# Substitutions in a minibinder against a Helicobacter pylori tetratricopeptide repeat protein

The target is a tetratricopeptide repeat protein from Helicobacter pylori.

Target sequence: MLGLCVDWGGVNGREPNPEELVDLGLKSMRLGNVSGKVEDFIRGRKYIEKACELNDGRGCYLLGEFHKSGGGTVKKDLKKAIQYYVKACELNEMFGCLSLVSNSQINKQKLFQYLSKACELNSGNGCRFLGDFYENGKYVKKDLRKAAQYYSKACKLGEQEVCEALKEK

Starting binder: MELLFKEMKKIGFSPKDQDMYLERLGELSGMAFTKEGIKKMSPEEKKKYEKLLLKALKKFKKIFSFVRKIIKD

Folding the sequences together gives this model.
């Protein structure tokens, strides 16, 4: 039964892995942007949906974006967008975690939680903000030693302004 | 694409974050949005995708401004 290969546009009957599904989905979306045909967008979305079902964090993040903006022939649905961002973050997609920060603005504990996860996933901005929280005692007990540790990680991740500040100390 | 990178720098994206962001947004277009992949794009593609990327960047601009405000507060 080769229905998945036909539906996926597969090569030589091989089922595409989640990375290939995301690539096929994005290629279909680009084709839709040129053609204007709704079926190209639908096909692209279905590829990305399958990638998320197979636990691809990028696929889940992209579905979050589609539901937030109403792209990919889906109706705008912020509740669904959040659900996909949560799954993306759990699947170690940093931008899923960062996308949840703005939706947690009234829940300060979740804000800190999502920034902490972003830092674990090597977001320089995430690590810099955690350093700032510990330096100022925001949402956590003030701890300059932990602040320095997070700033050091942010520096290693390319936050040059943080690197220069650490050198002066 | 120069405008995009200029705006990223303005809001405090580290070079590391810029690279990761480009990789994730590259999949929106079916293109490699690495710095190397951008060099291969036609002028029309660059203009179209810069518009999309600037729109997506606006989201993170708001997020980071919000966090900075909380820290100052």
């Amino acid at each position: 039964m080769l229905g998945l290969c036909v539906d996926w546009g597969g090569v030589n009957g091989r089922e595409p892995n989640p990375e290939e599904l995301v690539d096929l989905g994005l290629k279909s979306m680009r084709l839709g942007n040129v053609s204007g045909k709704v079926e190209d967008f639908i096909r692209g979305r279905k590829y990305i949906e399958k990638a998320c079902e197979l636990n691809d964090g990028r696929g889940c993040y992209l579905l979050g974006e589609f539901h937030k903006s109403g792209g990919g022939t889906v109706k705008k649905d912020l509740k669904k967008a959040i659900q996909y961002y949560v799954k993306a973050c759990e699947l170690n997609e940093m931008f899923g975690c960062l996308s949840l920060v703005s939706n947690s603005q009234i829940n300060k504990q979740k804000l800190f939680q999502y920034l902490s996860k972003a830092c674990e996933l090597n977001s320089g901005n995430g690590c810099r903000f955690l350093g700032d929280f510990y330096e100022n005692g925001k949402y956590v007990k003030k701890d300059l030693r932990k602040a320095a540790q997070y700033y050091s990680k942010a520096c290693k991740l390319g936050e040059q302004e943080v690197c220069e500040a650490l050198k002066e100390k | 694409m120069e405008l995009l990178f200029k705006e990223m720098k303005k809001i405090g994206f580290s070079p590391k974050d810029q690279d990761m962001y480009l990789e994730r947004l590259g999949e929106l277009s079916g293109m490699a949005f690495t710095k190397e992949g951008i060099k291969k794009m036609s002028p029309e593609e660059k203009k179209k995708y810069e518009k999309l990327l600037l729109k997506a960047l606006k989201k993170f601009k708001k997020i980071f401004s919000f966090v900075r405000k909380i820290i100052k507060d």

Every structure and binding effect described here is computed, and none is measured.

## F60→V

Binder F60, in helix 4, rests against target F95 and L98. What happens with F60→V?

Predicted binding is weaker, and the binder cannot be placed reliably. Valine is probably too short to fill this hydrophobic patch. The starting design remains the reference, on which variants are built until one improves on it.

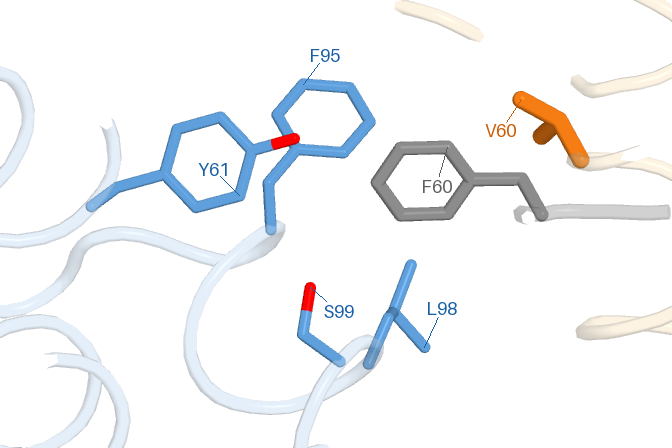
F60→V near target F95 and L98, with the old side chain gray, the new one orange and target residues blue. Dashes in these pictures mark polar contacts in a single prediction; a bond that most other predictions lack is treated as absent in the text.

## I71→W

Further along helix 4, I71 touches target D132 and F133. How does I71→W fare?

This variant is expected to be a weaker binder and is dropped. No dependable bound structure emerges, though tryptophan may simply be too bulky here.

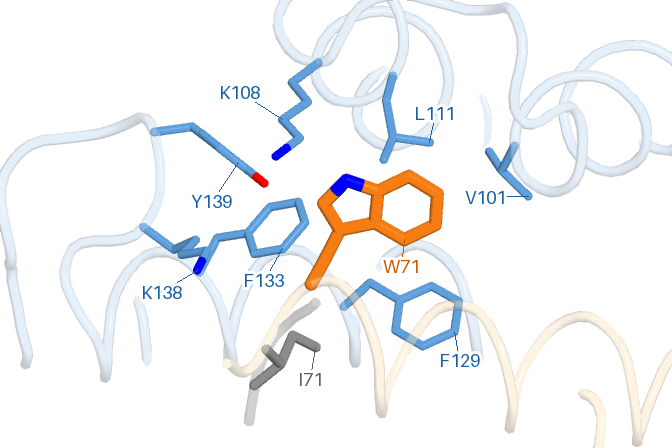
I71→W among target F129, F133 and Y139.

## G37→E

G37, in binder helix 3, has no consistent contact with the target. What does G37→E do?

Computed binding goes up sharply, and this variant becomes the reference. E37 forms a salt bridge with target R30, while binder A32 and F33 gain contacts with target L26 and R30, respectively. The charge pair plausibly anchors the neighbouring loop.

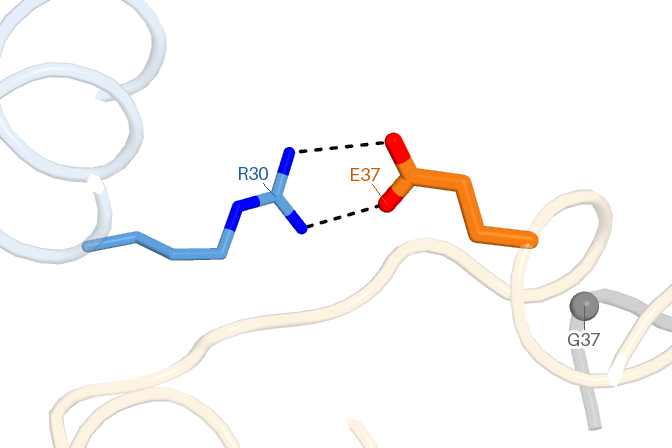
G37→E beside target R30, with the old binder laid onto the new pose.

## F33→L and I70→L

Binder loop residue F33 lies against target R30, and I70 in helix 4 meets target L111 and Y139. What follows from F33→L with I70→L?

Predicted binding is weaker, so neither is kept. L33 still touches R30, but L70 only grazes target K108, L111, K138 and Y139. A looser fit at 70 could explain this, though the two effects are not separated.

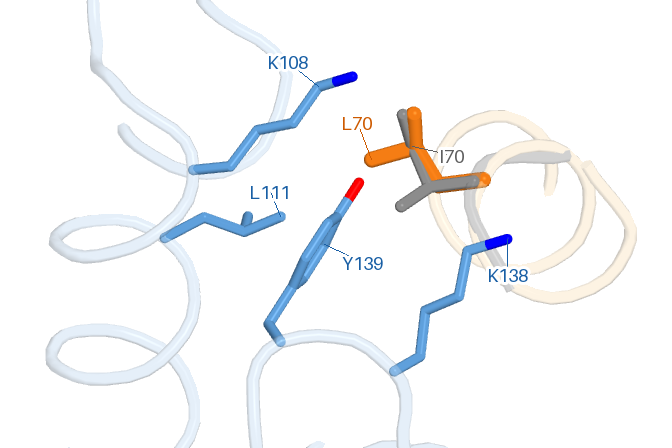
I70→L near target K108, L111, K138 and Y139.

## L28→A and I71→L

L28 in binder helix 2 contacts target Y61 and E65, while I71 sits against target D132 and F133. How do L28→A and I71→L fare together?

Computed binding goes down steeply, and the reference stands. A28 only brushes Y61, whereas L71 keeps both partners. Lost bulk at 28 is a plausible cause, but the altered shape at 71 may contribute.

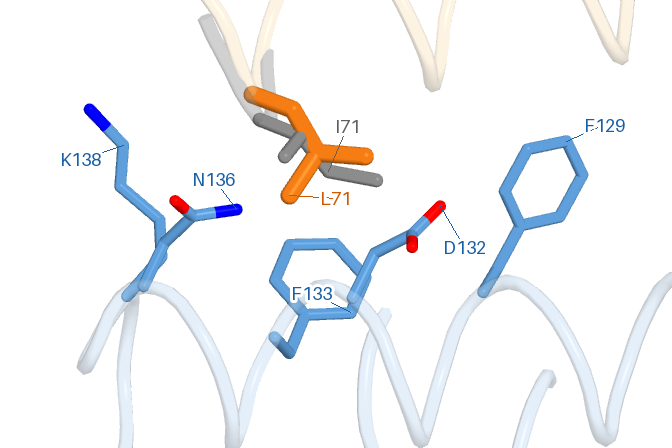
I71→L beside target F129, D132 and F133.

## G30→P and A32→P

In the binder loop after helix 2, G30 makes a backbone hydrogen bond to target N33, and A32 touches target L26. What comes of G30→P with A32→P?

The variant is expected to be a much weaker binder and is set aside. P30 keeps its bond, and P32 adds contact and a backbone hydrogen bond with target R30, although binder M20 leaves target M94. The local contacts do not explain the drop; the prolines may strain the loop.

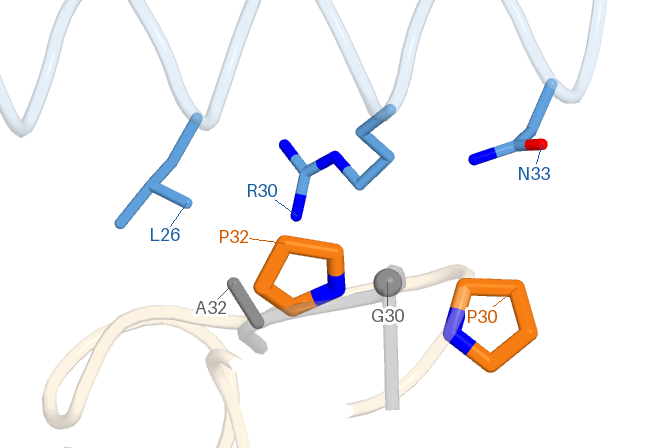
G30→P and A32→P near target L26, R30 and N33.

## A32→Q

What if the same alanine, next to target L26, changes alone through A32→Q?

Predicted binding is weaker, and alanine stays. Q32 trades the L26 contact for a backbone hydrogen bond to target R30, and binder Y21 loses target M94. A small nonpolar side chain probably suits L26 better.

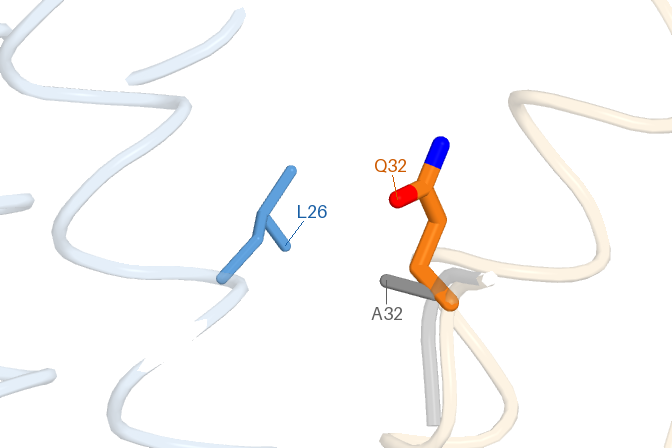
A32→Q beside target L26.

## L25→A

L25, in binder helix 2, makes no lasting target contact. What is the effect of L25→A?

Computed binding goes far down, so leucine is retained. A25 also lacks a partner, but contacts shift elsewhere: binder S14, Y21 and M31 lose their links to target L157, M94 and R30, respectively. L25 may support the fold that positions them.

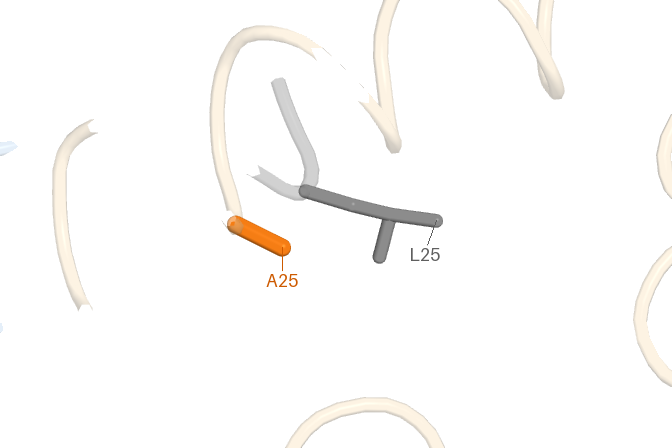
L25→A, with no target residue close enough to draw.

## D17→E

In the current reference, D17 of binder helix 2 has no stable target partner. What does lengthening it through D17→E do?

Predicted binding is much weaker, and the reference is unchanged. E17 reaches target M94 and hydrogen-bonds to target S123, but lies near the target's negative E159. Binder I11, S14 and Y21 lose contacts, suggesting that glutamate in this setting disturbs its neighbours.

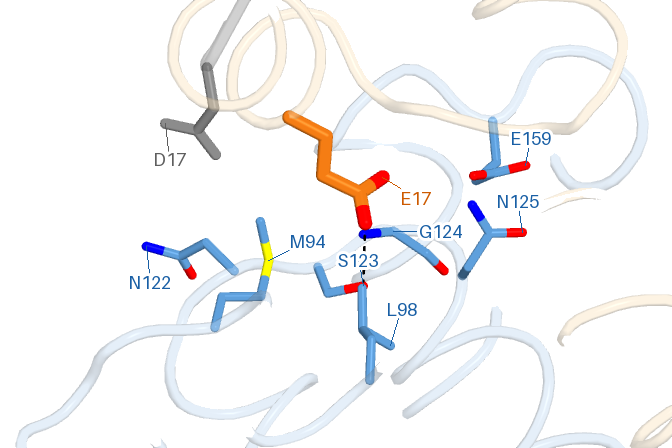
D17→E near target M94, S123 and E159, with the old binder laid onto the new pose.

## R24→I and M31→A

R24 in binder helix 2 forms a salt bridge with target E93 and touches target F95 and the like-charged R58. Binder loop residue M31 leans on target R30. How do R24→I and M31→A fare?

The pair is expected to give a far weaker binder and is discarded. Without a reliable bound structure, contacts cannot show which substitution is responsible.

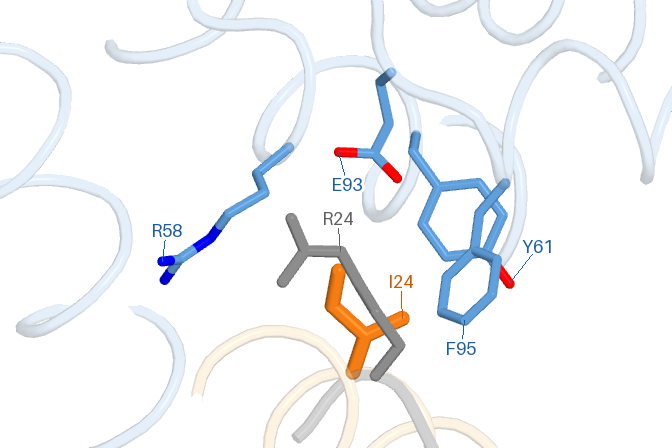
R24→I among target R58, Y61, E93 and F95.

## I11→A and A32→P

I11 in binder helix 1 hydrogen-bonds through its backbone to target N125, and A32 meets target L26. What results from I11→A with A32→P?

Computed binding goes down markedly, and neither is carried forward. Both contacts survive and P32 also engages target R30, so the contacts offer no explanation. Proline at 32 now features in two large losses, which casts suspicion on it without isolating it.

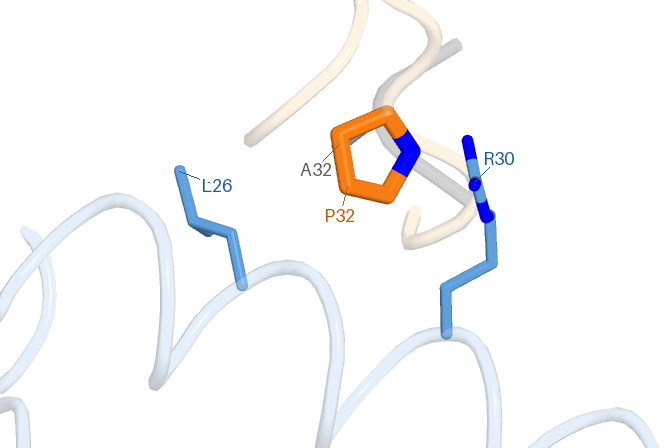
A32→P beside target L26 and R30.

## F13→I and D17→E

Binder loop residue F13 touches target F95, while D17 still lacks a regular partner. What happens when F13→I accompanies D17→E?

Predicted binding is stronger, and both join G37→E in the new reference. I13 only skims target N125. E17 hydrogen-bonds to the backbone of target G124, though still near E159, and binder S14, M20 and R24 gain contacts. Since D17→E alone fares badly, the smaller residue at 13 may let glutamate settle differently. F13→I is not tested alone.

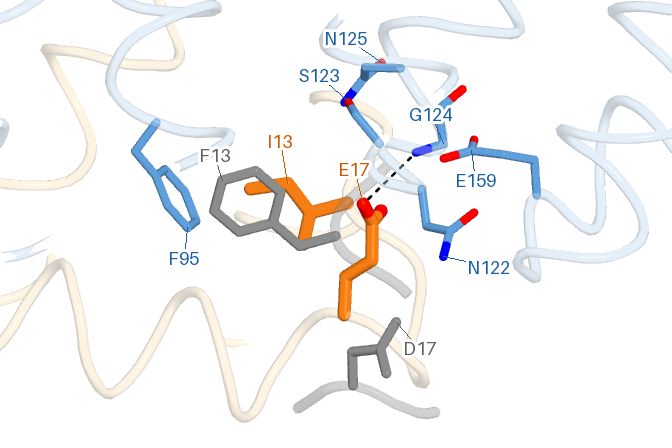
F13→I and D17→E near target F95, G124, N125 and E159.

## R24→I

Binder R24 now touches target R58, Y61 and F95 and pairs with target E93. What does R24→I do by itself?

Predicted binding is about the same, and the reference keeps arginine. I24 retains R58, Y61 and F95, but the E93 salt bridge disappears, as does one between binder E23 and R58. Relief of repulsion from R58 may compensate. This points toward M31→A in the earlier pair, although the reference has since changed.

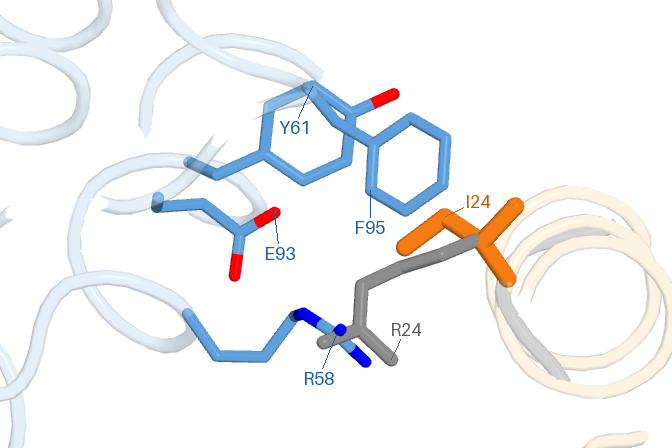
R24→I with target R58, Y61, E93 and F95.

## I13→V and E27→R

Binder I13 lightly touches target N125. E27, in helix 2, contacts target L26 and L62 and forms a salt bridge with target R58. How does I13→V with E27→R turn out?

This variant is expected to be a much weaker binder and is not kept. V13 remains marginal, while R27 puts a positive charge beside R58. Replacing attraction with repulsion is the likely cause, though neither substitution is isolated.

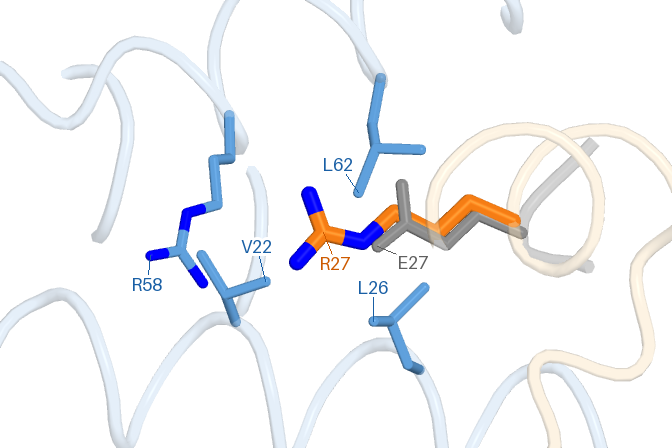
E27→R near target L26, R58 and L62.

## F66→A

F66, in binder helix 4, lies against target V101 and S102. What follows from F66→A?

Computed binding hardly moves, and the reference stays. A66 has no persistent contact, and binder V67 takes over from I63 against V101. The ring appears dispensable, perhaps because the helix adjusts.

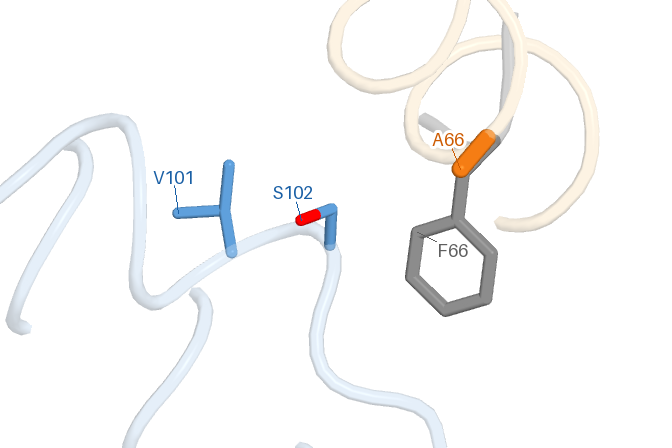
F66→A beside target V101 and S102.

## D73→S

The binder's terminal D73 makes a backbone hydrogen bond to target K138. What does D73→S change?

Predicted binding is essentially unchanged, so aspartate remains. S73 keeps the backbone bond and adds another hydrogen bond to K138, which is probably worth little at a flexible chain end.

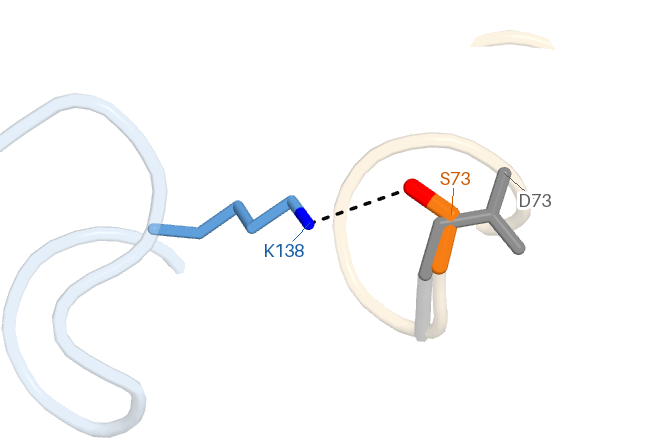
D73→S beside target K138.

## K16→E and L28→F

In binder helix 2, K16 hydrogen-bonds to the backbone of target K156, and L28 touches target E65. How do K16→E and L28→F fare?

Computed binding goes down, and both are dropped. E16 loses the bond and only brushes target L157 and G158, while F28 still meets E65. Either the lost bond or the bulkier ring could be responsible.

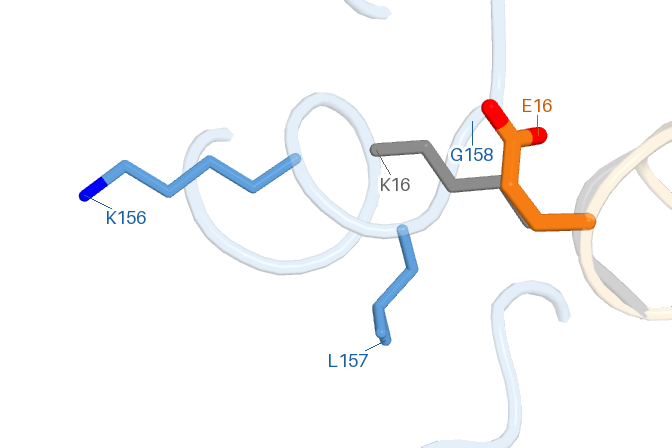
K16→E near target K156, L157 and G158.

## What does this target want from a binder?

The best design carries F13→I, D17→E and G37→E and is expected to be a far stronger binder than the start.

Final binder: MELLFKEMKKIGISPKEQDMYLERLGELSGMAFTKEEIKKMSPEEKKKYEKLLLKALKKFKKIFSFVRKIIKD

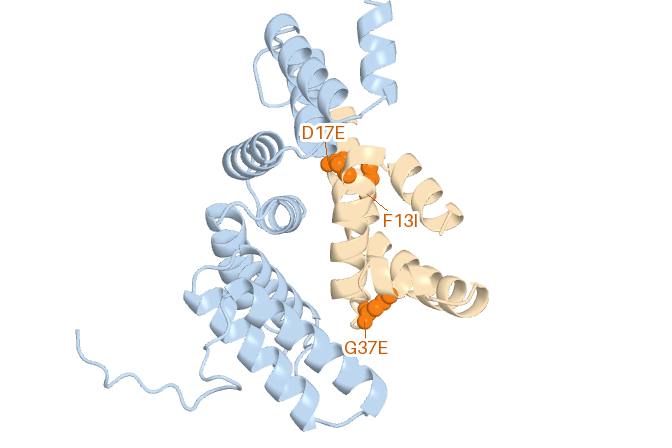
The final complex, with the target pale blue, the binder pale orange and side chains that differ from the start as orange spheres.

The predictions favor acidic side chains facing the target's arginines: most clearly E37 opposite R30, and probably E27 opposite R58. In helix 4, they favor a large hydrophobic F60 against target F95 and, less certainly, isoleucines at 70 and 71 near target F133 and Y139. Binder M20, Y21, F64 and V67 also cover hydrophobic target surface, but are untested. Glutamate at 17 is favored only alongside F13→I.

Binder positions 24, 66 and 73 tolerate the single substitutions tried. The predictions favor keeping L25, despite its lack of target contact, and a small alanine at 32. Paired substitutions suggest more tentatively keeping K16, L28 and M31, and avoiding a positive charge at 27 or prolines in the loop beside target R30.